# Side-chain replacements in a minibinder against a Luteimonas STAS domain protein

The target was a STAS domain-containing protein from Luteimonas.

Target sequence: MAVATLDRDLGIEASGALKTALAAHLHAPSVELDAGGVERVHTAGLQVLLAWWQARESAGRQTRWSGCSETLRSAAATLGLATALGLDGLDDTHTHNGEQPS

Starting binder sequence: SVKEKLESFIKYSENLSGEEIRINLRIVKHLAKQPEKEGIKIIKMMFDDDEMSEEDAEILKKIMLKFKKIKDKKEYIKSLKEDAKEL

All structures and binding outcomes described here were computed, not measured.

## L16->M

Replacing the binder's loop residue L16 with methionine left predicted affinity about the same. Both side chains only grazed target Q47, and the starting design remained the incumbent, the best so far.

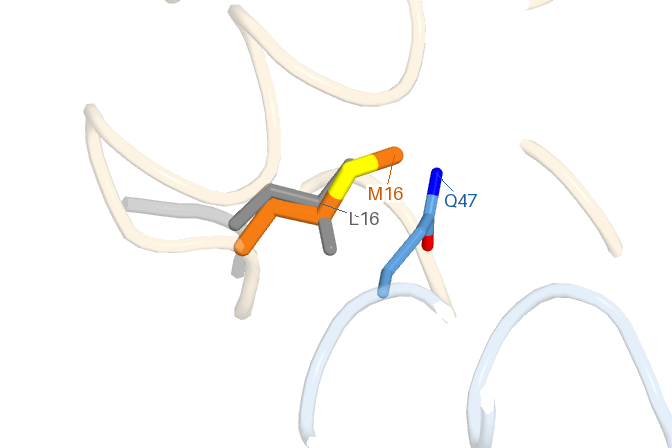
L16->M beside target Q47, with the old side chain gray, the new one orange and target residues blue. Dashes in these pictures mark polar contacts in a single prediction; only those that persist from model to model count as bonds in the text.

## R26->K

R26->K, in the binder's second helix, made no appreciable difference to the prediction. Lysine kept the positive charge and rested against target L81 as arginine had. The incumbent stayed.

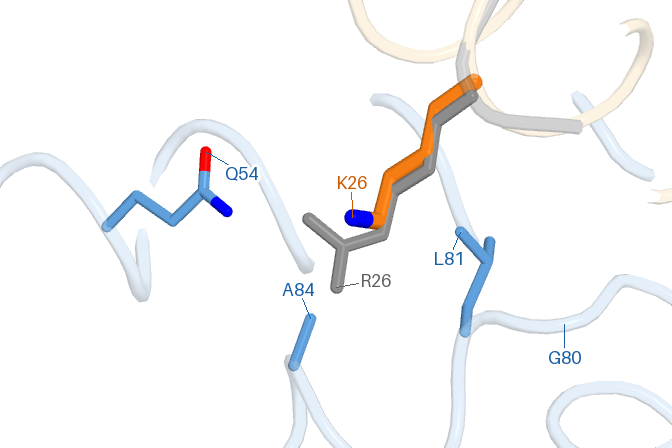
R26->K with target Q54, G80, L81 and A84.

## E19->M + F47->L

This mutant came out level with the incumbent in the prediction and was set aside. In helix 2, methionine settled against target A51, which glutamate had only brushed. Binder position 47, in helix 3, had no lasting target contact with either side chain.

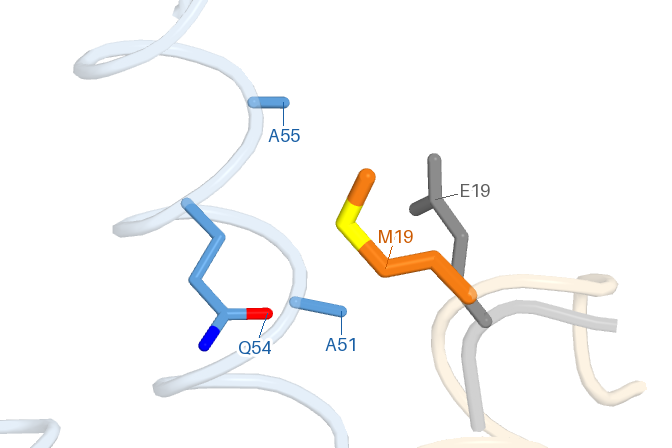
E19->M with target A51, Q54 and A55.

## L16->T + I27->V + D48->Y

These replacements were expected to reduce affinity and were dropped. Binder D48 had lain against target H42, whereas tyrosine hydrogen-bonded to target D9 and R40 and also met G11, V41 and H42. Binder T16 grazed target K19 instead of Q47, and V27 retained target L79 and L81. The broader contact at position 48 did not ensure a better design, though no single replacement could be blamed.

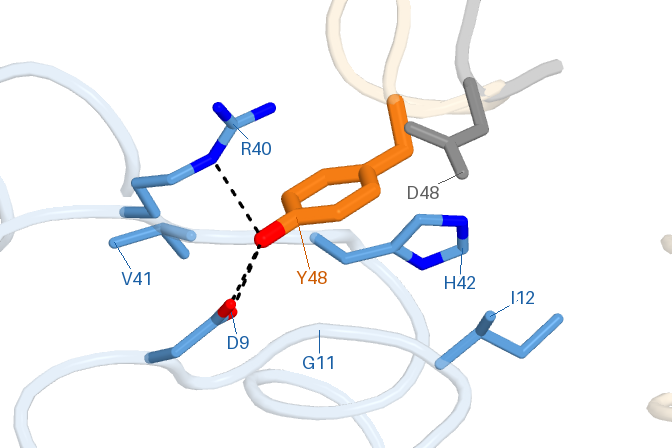
D48->Y with target D9, G11, R40, V41 and H42.

## F47->L

On its own, F47->L left predicted affinity essentially unchanged and was not kept. Neither side chain engaged the target consistently.

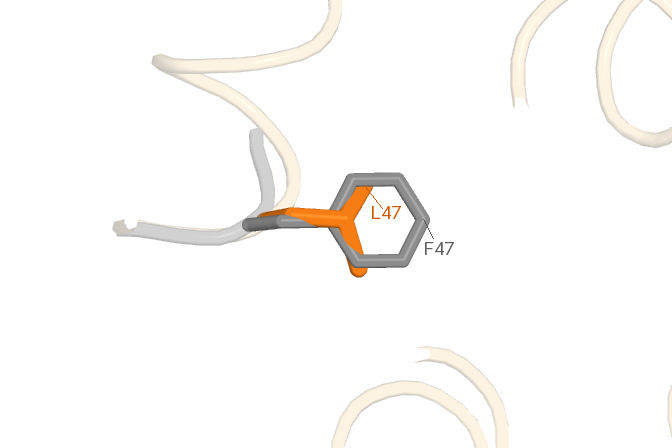
F47->L, with no target residue near enough to be drawn.

## S13->Q

Predicted affinity was far higher with S13->Q, and this mutant became the incumbent. Serine in helix 1 had made no persistent target contact, but glutamine hydrogen-bonded to target Q47, probably helped by its longer reach. Binder Y12 gave up its own bond to Q47 and met target H42, while binder E20 gained a backbone hydrogen bond with Q47 and contact with target V48. The benefit may have come from this whole rearrangement.

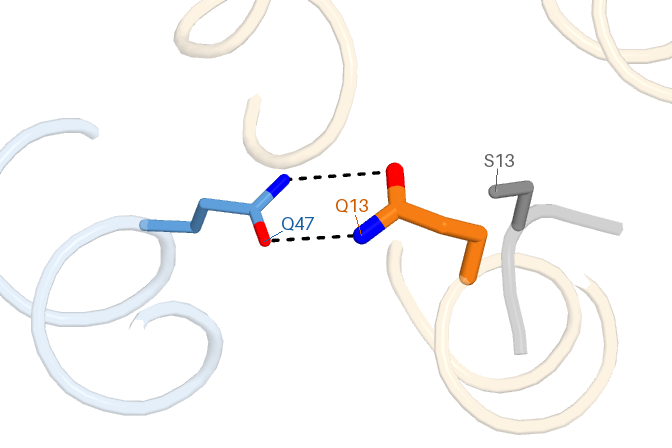
S13->Q with target Q47.

## Y12->T + Q13->T

The double threonine mutant tied with the incumbent in the prediction and was not adopted. Binder Y12 had covered target I12, H42 and A44, but threonine merely brushed I12 and A44. Binder positions 13 and 16 also let go of target Q47. The contacts did not explain the tie, which suggested that the Q13 bond was not indispensable.

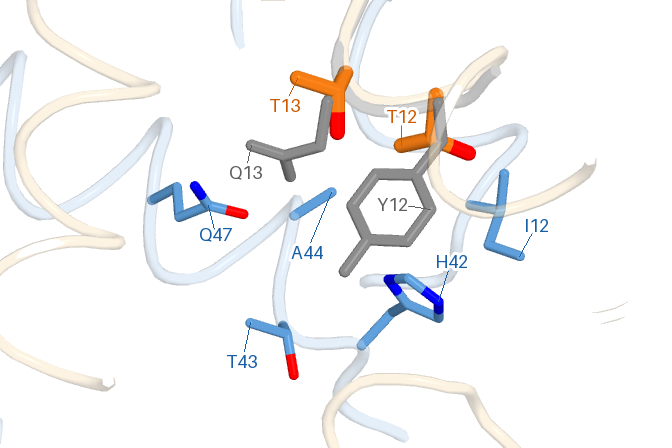
Y12->T + Q13->T with target I12, H42, A44 and Q47.

## Y12->H + I23->V

Little change in affinity was expected from this pair, so the incumbent stood. Histidine kept only target I12 among the tyrosine's partners. In helix 2, the smaller valine lost target A51 but retained Q47, L50 and L81.

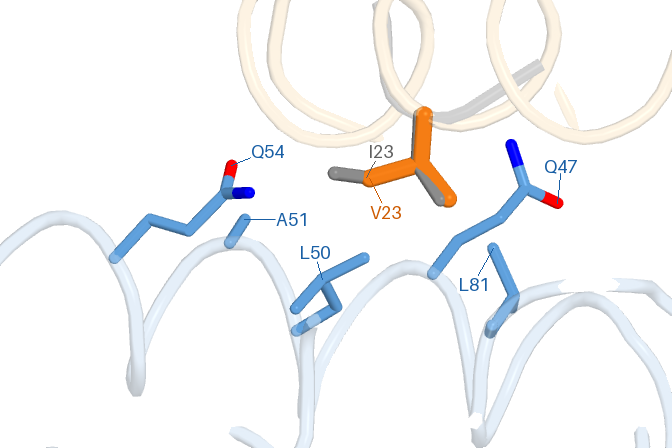
I23->V with target Q47, L50, A51 and L81.

## L16->V + E19->I + E20->Q

This mutant fell far behind in the prediction. Binder E20 had formed a salt bridge with target K19 and a backbone hydrogen bond with Q47, but neutral glutamine only leaned on Q47. Binder V16 lost Q47, and Y12 displaced Q13 as its hydrogen-bond partner, while binder I19 gained fuller contact with target A51. Losing the charge pair plausibly contributed, although it was not tested alone.

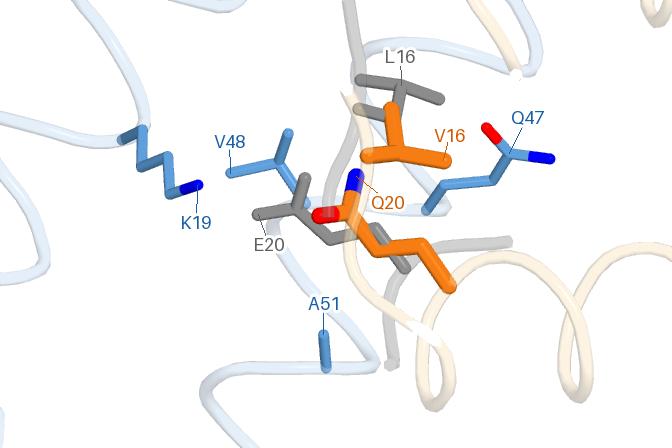
E20->Q and L16->V with target K19, Q47, V48 and A51.

## L16->W + H30->M

Predicted affinity was much lower with this pair. Binder H30, in helix 2, had hydrogen-bonded to the backbone of target T78. Methionine, lacking a polar donor, kept only the contacts with target L79 and G80. The bulky W16 still met target Q47, but binder Q13 lost its bond there. Either replacement could have been responsible.

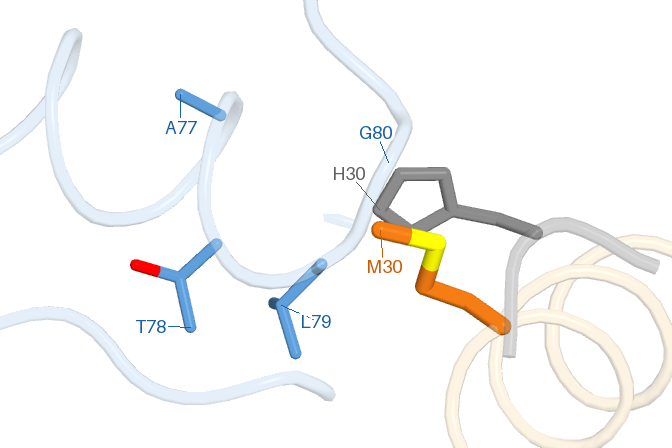
H30->M with target A77, T78, L79 and G80.

## L16->I

L16->I alone was expected to reduce affinity sharply. Leucine had sat against target Q47 in the incumbent, whereas isoleucine scarcely reached it, and binder N24 lost its hydrogen bond to Q47. Branching next to the backbone may have suited this loop poorly, as the unsuccessful threonine and valine mutants also hinted.

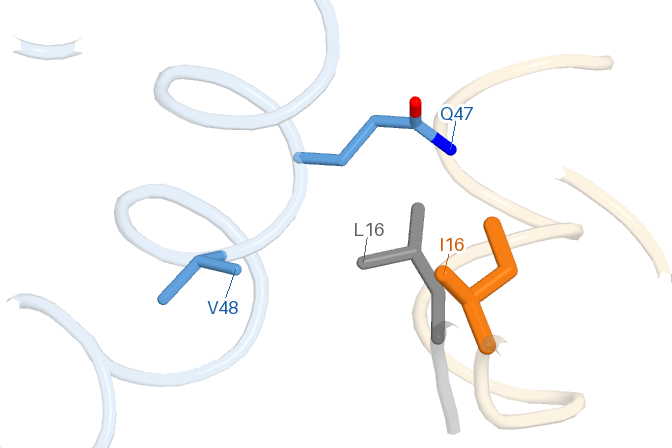
L16->I with target Q47 and V48.

## Q13->N + I27->V

Shortening both side chains put the design well behind in the prediction. Asparagine, an amide like glutamine, only skimmed target Q47 and formed no hydrogen bond. Valine still touched target L79 and L81, and binder D48 gained a salt bridge with target R40. Since threonine at position 13 had lost the same bond without an overall penalty, I27->V may have shared responsibility.

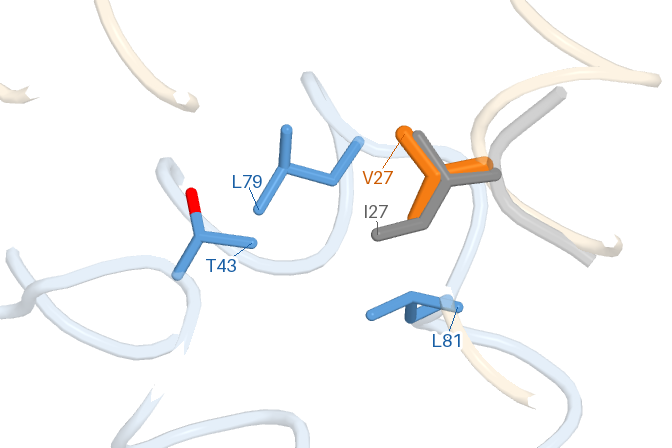
I27->V with target T43, L79 and L81.

## I23->V + N24->M

This helix 2 mutant came out ahead in the prediction and became the incumbent. Valine preserved the isoleucine's contacts with target Q47, L50, A51 and L81. Methionine exchanged the asparagine's hydrogen bond to Q47 for nonpolar contact, perhaps a good match beside the hydrophobic L50 and L81. I23->V had earlier appeared in a neutral pair, but neither replacement was tested alone.

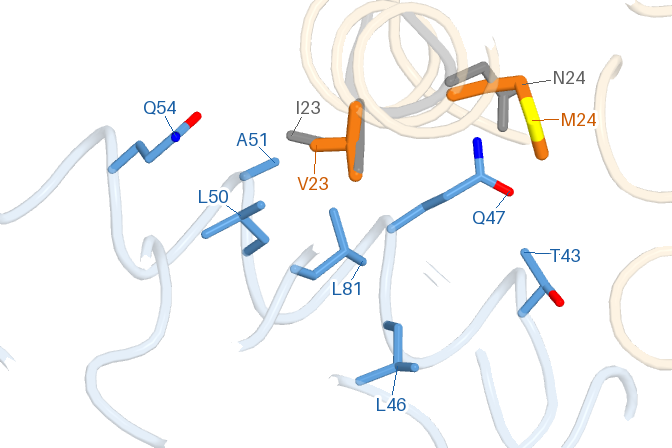
I23->V + N24->M with target T43, Q47, L50, A51 and L81.

## L16->M

In the new background, L16->M again left the prediction about even and was not retained. Methionine added target A44 and V48 to the leucine's contact with Q47. Its tolerance fitted the idea that this loop preferred no branch near the backbone.

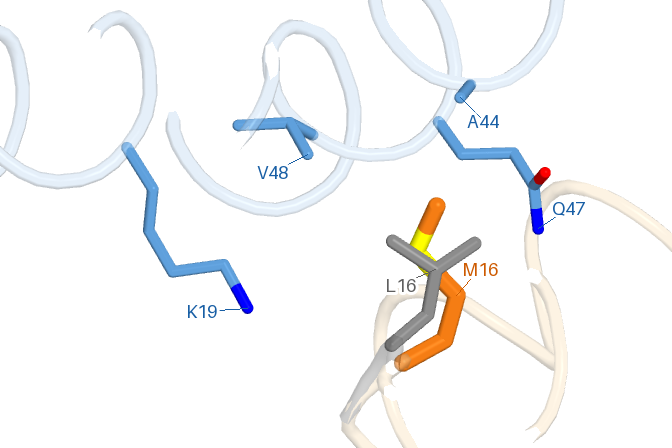
L16->M with target K19, A44, Q47 and V48.

## E20->K + M24->R

Introducing these positive charges was expected to reduce affinity greatly. Binder K20 turned the salt bridge with target K19 into a close pairing of like charges, a probable source of repulsion. R24 added a hydrogen bond to target Q47 and contact with T43, but binder Y12 lost target I12, H42 and A44.

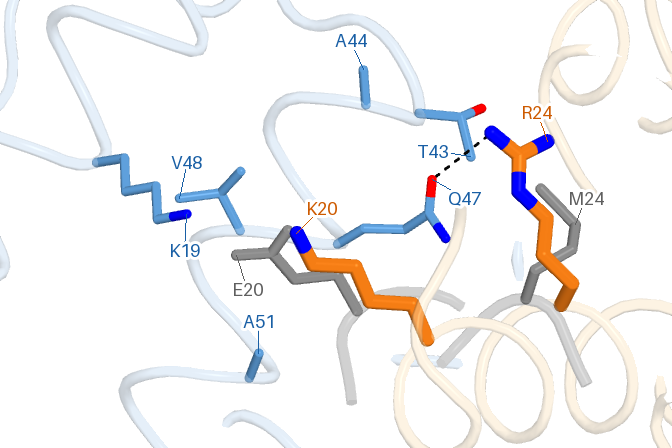
E20->K + M24->R with target K19, T43, Q47 and V48.

## Y12->H + Q13->L + I42->Y

The prediction placed this mutant far behind the incumbent. Nonpolar L13 lost the hydrogen bond to target Q47, binder H12 formed one instead, and binder E20 lost its backbone bond there. In helix 3, Y42 kept the isoleucine's contact with target T78 and added a hydrogen bond to the L79 backbone. Disruption around Q47 may have outweighed that addition.

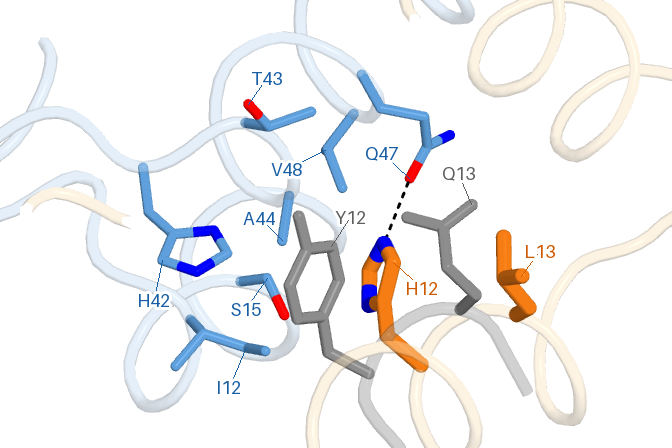
Y12->H and Q13->L with target I12, H42, A44 and Q47.

## S8->T + D48->G + E51->Y

Together these replacements were expected to enhance affinity, and all were carried forward. Binder positions 8, in helix 1, and 51, in a loop, had no stable target contact before or after. Glycine at loop position 48 nearly abandoned target H42. Elsewhere, binder I27 gained target T43, and Y12 traded target H42 and A44 for E13. These shifts did not clearly explain the gain, which may have been indirect.

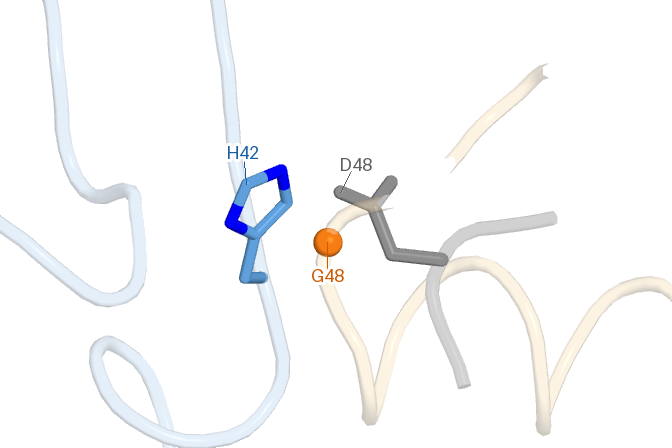
D48->G with target H42.

## The final design

The best design carried S8->T + S13->Q + I23->V + N24->M + D48->G + E51->Y. It came out far ahead of the start in the prediction, with a confidently modelled interface.

Final binder sequence: SVKEKLETFIKYQENLSGEEIRVMLRIVKHLAKQPEKEGIKIIKMMFGDDYMSEEDAEILKKIMLKFKKIKDKKEYIKSLKEDAKEL

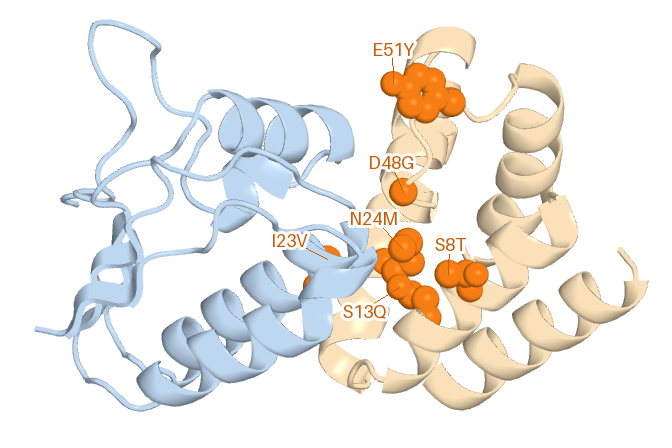
The final complex, with the target pale blue, the binder pale orange and side chains differing from the start as orange spheres.

## What the predictions favored

Target Q47 was the hub of the interface. Around it, the predictions favored glutamine at binder position 13, leucine or methionine at 16, and glutamate at 20, which also paired with target K19. Valine at 23 and methionine at 24 were favored together.

The target's hydrophobic L50, L79 and L81 were covered by binder V23 and I27, while binder H30 hydrogen-bonded to the backbone of target T78 and G80. Binder K41, I42, M45 and M46 lay over target T43 and T78, although no replacement there was tested alone.

The clearest thing to avoid was isoleucine at binder position 16. Removing or reversing the charge at 20, shortening I27 and replacing H30 also looked unfavorable, though only in combinations. Positions 12, 26 and 47 tolerated some change, and extra contacts alone did not reliably raise predicted affinity.